# Reading a nanobody interface on chorismate mutase, mutation by mutation

A proline stands out at this site on Paracoccus subflavus chorismate mutase, in a loop with leucine and isoleucine neighbours and charged helices on either side. The structures and binding effects described here were computed, not measured.

Target: MNTLRAHIDALDEQVIGLLAQRHALIARAAQIKKQIGLPARIDDRVEEVVANAGRHAALRGLDRTLIENIWRQLVEAAIAQEDRYLNGDRP

Starting nanobody: DVQLVESGGGLVQPGGSLRLSCAASGDISRALFVGWYRQAPGKQRELVATIDDDGFTYYADSVKGRFTISRDNAKNTVYLQMNSLRPEDTAVYYCNAFFLINIFTNVSYWGQGTLVTVSS

Predicted structure:
């Protein structure tokens, strides 16, 4: 069990690294939205992103509903990050 | 380098329609966003509509349901169909093409604008 847990922990670290990369790209997306004049939230785009993650989950044999729920939370966090940038920087 | 030329502006009565065209001299099929902005006298320029490289559209609340943006990549042209026009739609309308050169670098091209006047 310790060896299997160590492998899972290593994968979790890699997942967090990918989420950090995603977070940095969202910061760039916020800069672009500010230049264009787009809002942080575009409801149809939110649903497309969530559905896309669900499709990838299904292709990989994961629970589609679980992954879509997780991705919805990630998308809401991303929108909050973008809103803070679009509405002004705060320390 | 891309040059954008707007056309189709003019004088129209309230409730009327106009179709704006934006002809591009360079390939805009790779633009991240192509859009229409407007500037009324004494006001700041505002976003009206965009269409991205996936075909996803966005409209300002003030024009939603009345205006439709579209693009024809074969003709290298972007359109704005404006229906149910109101006096508050009176402005100079500008076409914009926004390119992402790489994740960190972007360039934007603007047309010279076309005047739309909505008046009795």
């Amino acid at each position: 069990m310790n060896t299997l847990r160590a492998h899972i922990d290593a994968l979790d670290e890699q997942v967090i690294g990918l989420l950090a990369q995603r977070h940095a790209l969202i910061a760039r997306a916020a800069q672009i939205k500010k230049q264009i004049g787009l809002p942080a939230r575009i409801d149809d785009r939110v649903e497309e992103v969530v559905a896309n993650a669900g499709r990838h989950a299904a292709l990989r044999g994961l629970d589609r509903t679980l992954i879509e729920n997780i991705w919805r939370q990630l998308v809401e966090a991303a929108i909050a990050q973008e809103d803070r940038y679009l509405n002004g920087d705060r320390p | 380098d891309v040059q954008l030329v707007e056309s189709g502006g003019g004088l129209v009565q309230p409730g009327g329609s106009l179709r704006l065209s934006c002809a591009a001299s360079g390939d805009i099929s790779r633009a991240l966003f192509v859009g229409w902005y407007r500037q009324a006298p004494g006001k700041q320029r505002e976003l009206v509509a965009t269409i991205d490289d996936d075909g996803f559209t966005y409209y300002a609340d003030s024009v939603k349901g009345r205006f439709t943006i579209s693009r024809d990549n074969a003709k290298n042209t972007v359109y704005l169909q404006m229906n149910s026009l109101r006096p508050e739609d009176t402005a100079v309308y500008y076409c914009n093409a926004f390119f992402l050169i790489n994740i960190f670098t972007n360039v934007s091209y603007w047309g010279q604008g076309t005047l739309v006047t909505v008046s009795s």

Numbering runs sequentially along each chain, without an antibody scheme. All mutations were in the binder, and each variant was built on and compared with the best design so far.

## Phenylalanine 33 to tyrosine, tyrosine 58 to tryptophan

This pair came out ahead in the prediction and was kept. Tyr33 in CDR1 still rested on target Ile36 and Leu38, and Trp58 in CDR2 on target Leu38 and Pro39. Larger aromatics may have covered this hydrophobic patch more fully, though neither was tested alone. Binder Asn106 also switched its hydrogen bond from target Arg28 to Gln35.

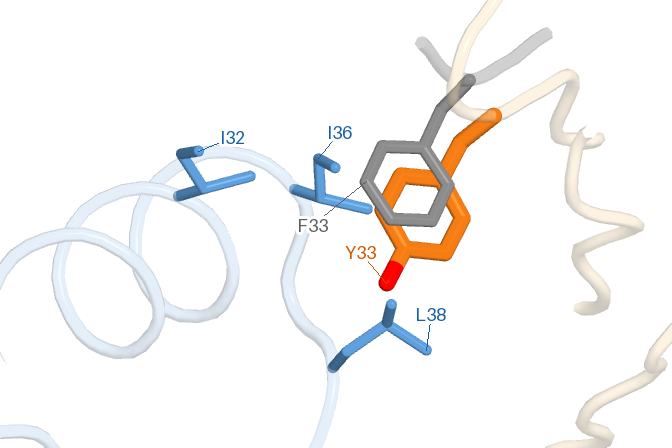
Phenylalanine 33 to tyrosine beside target Ile32, Ile36 and Leu38, with the old side chain gray, the new one orange and the target blue. The close-ups each come from a single predicted structure, whose polar contacts are dashed; some don't hold up in repeat predictions, and the text doesn't count them.

## Tyrosine 33 to histidine, phenylalanine 56 to asparagine, asparagine 106 to aspartate

Predicted binding was far weaker, and no reliable binding arrangement emerged. Tyr33 had covered target Ile36 and Leu38, Phe56 in CDR2 had lain against target Asp44, Arg45 and Glu48, and Asn106 in CDR3 had bonded to target Gln35. Making all three more polar probably sacrificed too much packing.

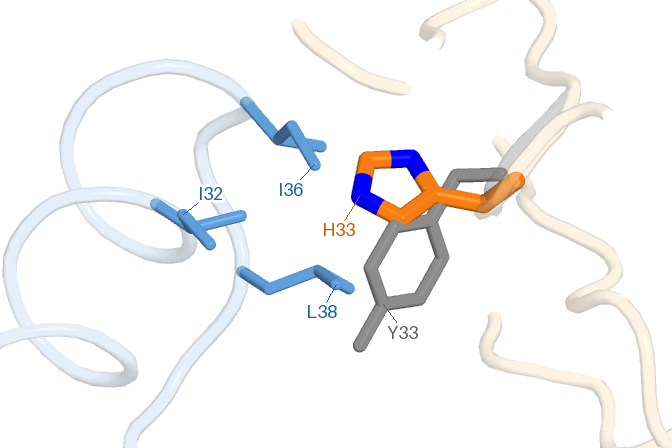
Tyrosine 33 to histidine, laid onto the earlier design's pose, near target Ile32, Ile36 and Leu38.

## Phenylalanine 56 to alanine, threonine 57 to arginine

The prediction stayed about level, so these CDR2 mutations were set aside. Ala56 still touched target Asp44 and Arg45 and made a backbone hydrogen bond with Glu48. Arg57 added one with target Asp44, where threonine had no steady contact, and binder Trp58 reached target Ile42. Binder Asp52, however, now sat near target Glu48, and repulsion may have offset the gains.

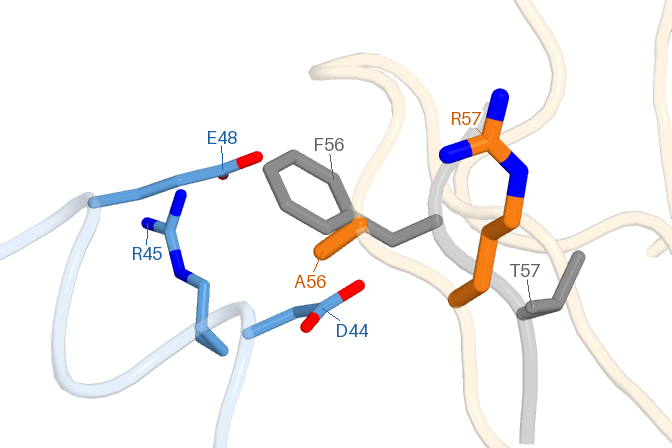
Phenylalanine 56 to alanine and threonine 57 to arginine, with target Asp44, Arg45 and Glu48.

## Aspartate 54 to glycine, phenylalanine 104 to aspartate

Predicted binding hardly changed, and neither mutation was kept. In CDR2, Asp54 had formed a salt bridge with target Arg45 while sitting close to the like-charged Glu48. Glycine removed both, perhaps an even trade. In CDR3, Asp104 only grazed target Arg28, losing the backbone hydrogen bond Phe104 had made.

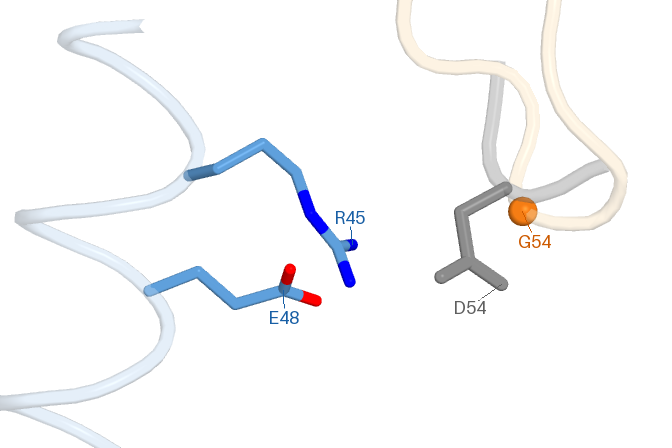
Aspartate 54 to glycine, with target Arg45 and Glu48.

## Leucine 32 to tyrosine, phenylalanine 104 to aspartate, asparagine 106 to glutamate

These three were predicted to strengthen binding and were carried forward. Glu106 kept the hydrogen bond to target Gln35 and added a salt bridge with Arg28, a plausible benefit of its length and charge. In CDR1, Tyr32 took over leucine's contact with target Ile32, which binder Tyr33 now also reached. Asp104 again made little contact.

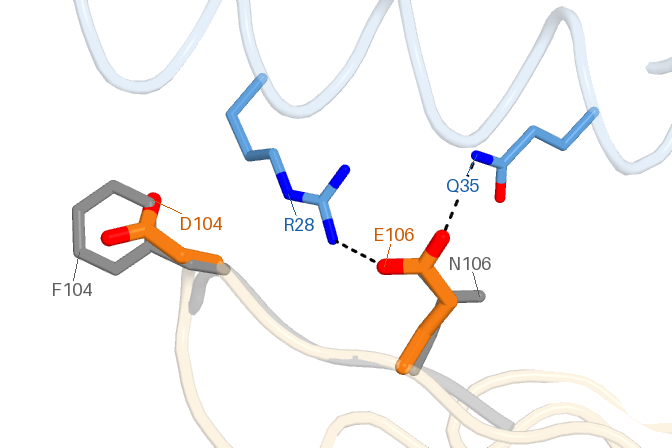
Asparagine 106 to glutamate and phenylalanine 104 to aspartate, with target Arg28 and Gln35.

## Phenylalanine 56 to alanine, threonine 57 to arginine, on the updated design

Here the pair came out ahead in the prediction and was adopted. Arg57 again made a backbone hydrogen bond with target Asp44, and binder Trp58 extended to target Ile42, perhaps using room freed by the small Ala56. Yet binder Asp52 lost a salt bridge to target Arg45, and both it and Asp54 lay near target Glu48. The contacts did not explain why the pair fared better this time.

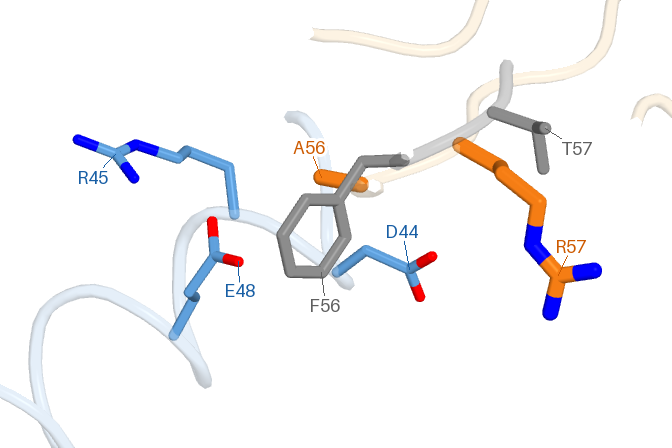
Phenylalanine 56 to alanine and threonine 57 to arginine beside target Asp44, Arg45 and Glu48.

## Arginine 30 to aspartate, valine 34 to leucine, aspartate 52 to serine, aspartate 54 to threonine

Predicted binding was stronger, and all four were retained. Two CDR2 carboxylates near target Glu48 disappeared: Ser52 made no steady contact, while Thr54 hydrogen-bonded to Glu48 at the cost of the salt bridge with target Arg45. Relief of repulsion was a likely reason. CDR1 positions 30 and 34 had no steady target contact before or after, but indirect effects could not be excluded.

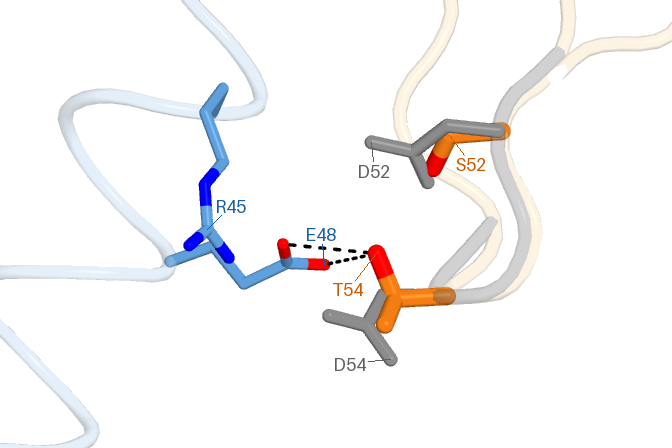
Aspartate 54 to threonine and aspartate 52 to serine, with target Arg45 and Glu48.

## Glycine 55 to asparagine, tryptophan 58 to asparagine, phenylalanine 98 to methionine

This variant fell far behind in the prediction. Asn58 held target Leu38 but lost Pro39 and Ile42, while Met98 in CDR3 held target Ile36 but lost Ile32. Removing two rings probably left too much hydrophobic surface uncovered. Position 55 in CDR2 only brushed target Asp44 either way.

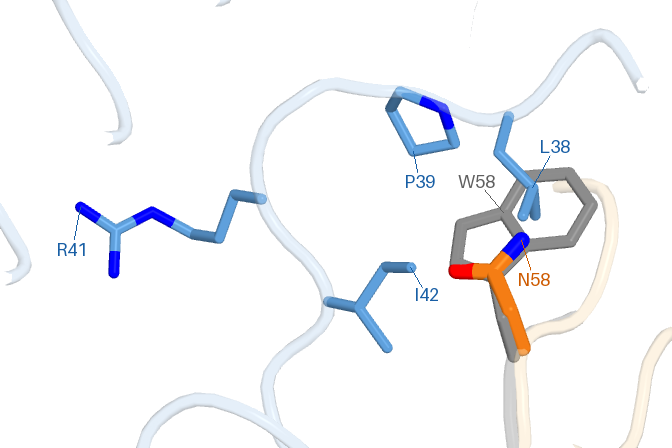
Tryptophan 58 to asparagine, with target Leu38, Pro39, Arg41 and Ile42.

## Tyrosine 33 to arginine, glutamate 106 to proline

Together these were predicted to weaken binding greatly. Arg33 lost target Ile32 and brought a charge to the nonpolar Ile36 and Leu38. Pro106 still touched target Gln35 but gave up both the hydrogen bond and the salt bridge with Arg28. Either change could have been costly.

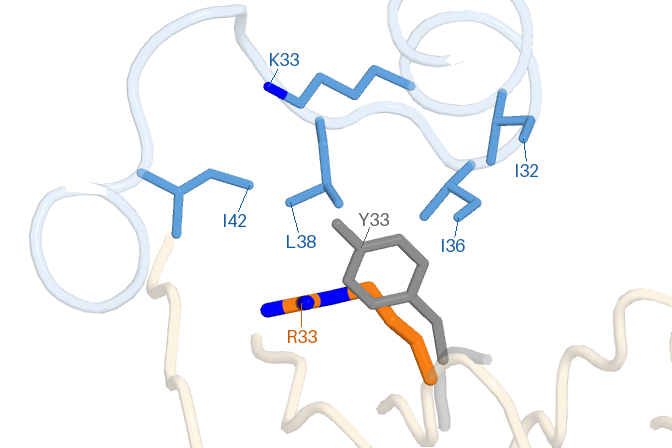
Tyrosine 33 to arginine, with target Ile32, Lys33, Ile36, Leu38 and Ile42.

## Arginine 57 to lysine, isoleucine 103 to leucine

The prediction was essentially unchanged, and the best design so far stayed. Lys57 preserved the backbone hydrogen bond with target Asp44. Leu103 in CDR3 matched isoleucine's packing on target Leu25 and its backbone bond with Arg28. Such bonds can survive a swap between similar side chains.

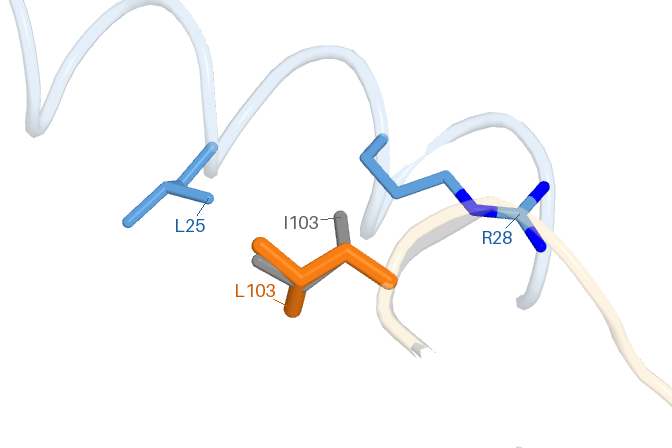
Isoleucine 103 to leucine, with target Leu25 and Arg28.

## Threonine 50 to methionine, threonine 54 to arginine

Predicted binding remained about the same, so neither was adopted. Arg54 replaced the hydrogen bond to target Glu48 with a salt bridge, but approached the positive Arg45, mirroring aspartate's conflict. Met50 in CDR2 still touched target Leu38, while binder framework Leu47 lost target Ile36 and Gly37.

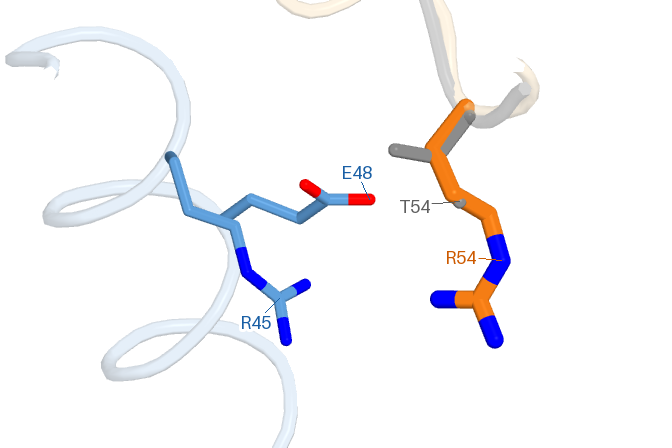
Threonine 54 to arginine, with target Arg45 and Glu48.

## Arginine 57 to lysine, leucine 100 to isoleucine

This pair came out behind in the prediction. Lys57 kept its bond with target Asp44, and Ile100 in CDR3 still met target Ile32. However, binder Tyr33 lost target Ile32 and binder Ala56 lost target Arg45. Since Lys57 had appeared in a neutral variant, isoleucine's different branching was the likelier, though unproven, cause.

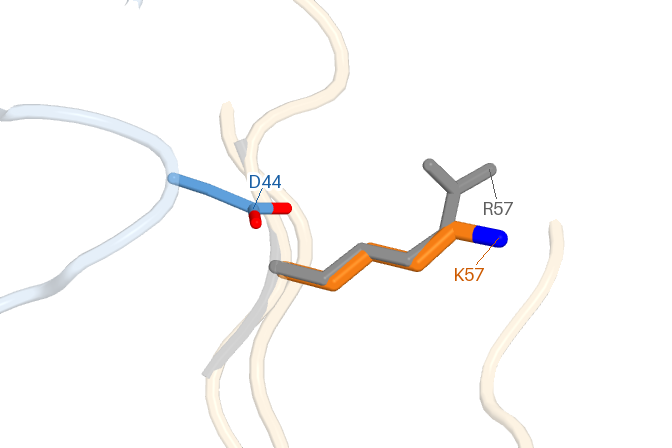
Arginine 57 to lysine, with target Asp44.

## Tyrosine 32 to leucine, arginine 57 to lysine, tryptophan 58 to tyrosine, glutamate 106 to asparagine

The four were predicted to weaken binding. Tyr58 fell short of target Ile42, and Asn106 kept the bond to target Gln35 without the Arg28 salt bridge. Leu32 and Lys57 retained their partners, but binder Tyr33 lost target Ile32. Several small losses probably added up.

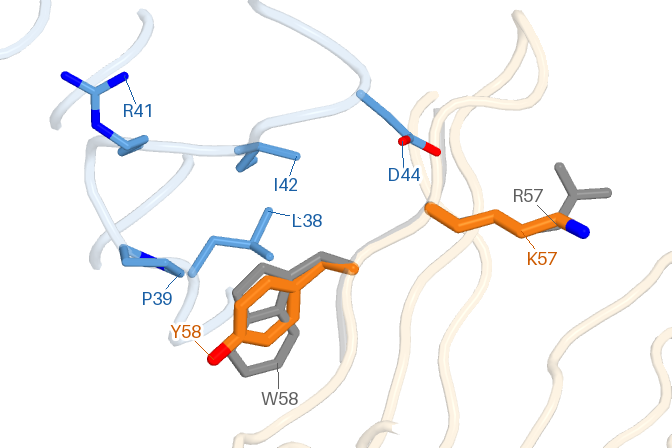
Tryptophan 58 to tyrosine and arginine 57 to lysine, with target Leu38, Pro39, Arg41, Ile42 and Asp44.

## Tyrosine 32 to leucine, alanine 56 to leucine

Predicted binding was weaker. Leu56 gained contact with target Glu48, but binder Arg57 lost its bond with target Asp44, suggesting that the added bulk shifted CDR2. Leu32 still touched target Ile32, while binder Tyr33 again slipped off it, so either mutation could have contributed.

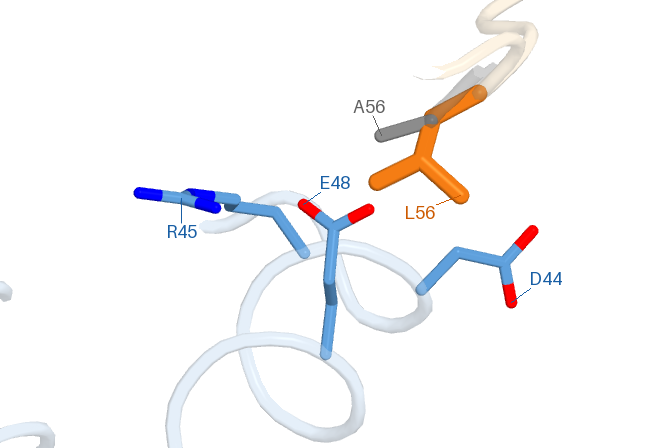
Alanine 56 to leucine, with target Asp44, Arg45 and Glu48.

## Tyrosine 33 to leucine, phenylalanine 98 to leucine

The variant came out far behind in the prediction, and the model could not place it with confidence. Both rings had covered target Ile32 and Ile36, with Tyr33 also on Leu38. Leucine is hydrophobic too, so ring size and shape apparently mattered at one or both positions.

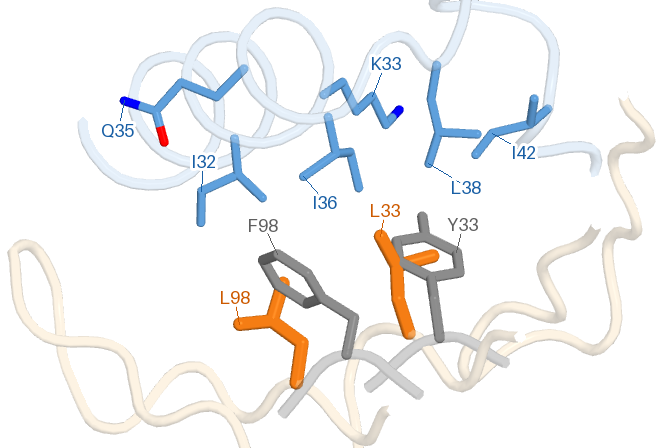
Tyrosine 33 to leucine and phenylalanine 98 to leucine, with target Ile32, Lys33, Gln35, Ile36, Leu38 and Ile42.

## Threonine 54 to asparagine, tryptophan 58 to leucine

Predicted binding was much weaker. Asn54 lost the hydrogen bond to target Glu48. Leu58 touched the same three target residues as tryptophan, though perhaps less extensively. Elsewhere, binder Leu47 lost target Ile36 and Leu38, and binder Tyr33 lost target Ile32, hinting at a general loosening.

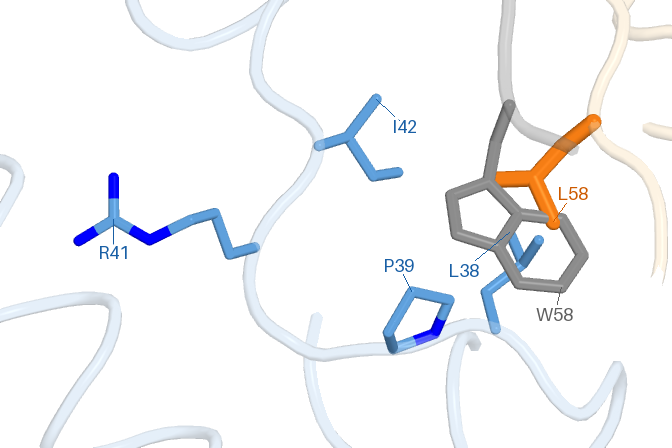
Tryptophan 58 to leucine, with target Leu38, Pro39, Arg41 and Ile42.

## The best design and what this target wants

The best design was the variant that introduced Asp30, Leu34, Ser52 and Thr54. It also carried Tyr32, Tyr33, Ala56, Arg57, Trp58, Asp104 and Glu106. Its interface was modelled with confidence, and its predicted binding was far stronger than the starting nanobody's.

Final nanobody: DVQLVESGGGLVQPGGSLRLSCAASGDISDAYYLGWYRQAPGKQRELVATISDTGARWYADSVKGRFTISRDNAKNTVYLQMNSLRPEDTAVYYCNAFFLINIDTEVSYWGQGTLVTVSS

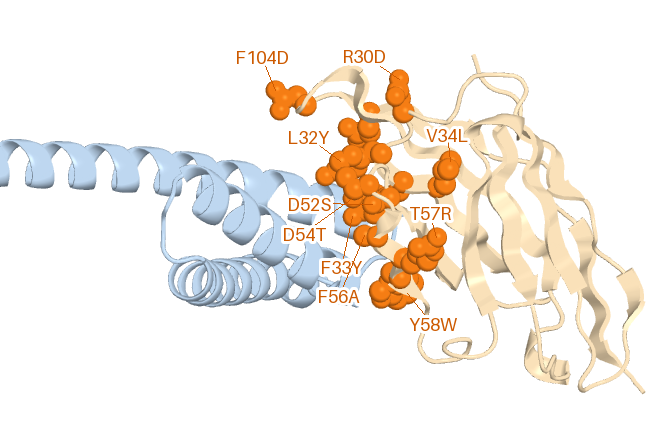
The whole final complex, with the target pale blue, the binder pale orange and side chains that differ from the start as orange spheres.

Although the mutations were always tested in groups, the predictions favored aromatic cover for the target's hydrophobic centre: binder Tyr32, Tyr33 and Phe98 over target Ile32, Ile36 and Leu38, and binder Trp58 across target Leu38, Pro39 and Ile42. Binder Leu47 and Leu100 supported this patch, and framework Tyr37 hydrogen-bonded to the backbone of target Ile36.

At the edges, they favored binder Glu106 facing target Arg28 and Gln35, isoleucine or leucine at binder 103 against target Leu25, and a small residue at binder 56 beside Arg57. Near the opposing charges of target Arg45 and Glu48, neutral Ser52 and Thr54 suited the binder, and arginine at 54 brought no evident gain. The predictions argued against crowding carboxylates near target Glu48 and, above all, against replacing the rings at binder 33, 58 and 98 with smaller, polar or charged side chains.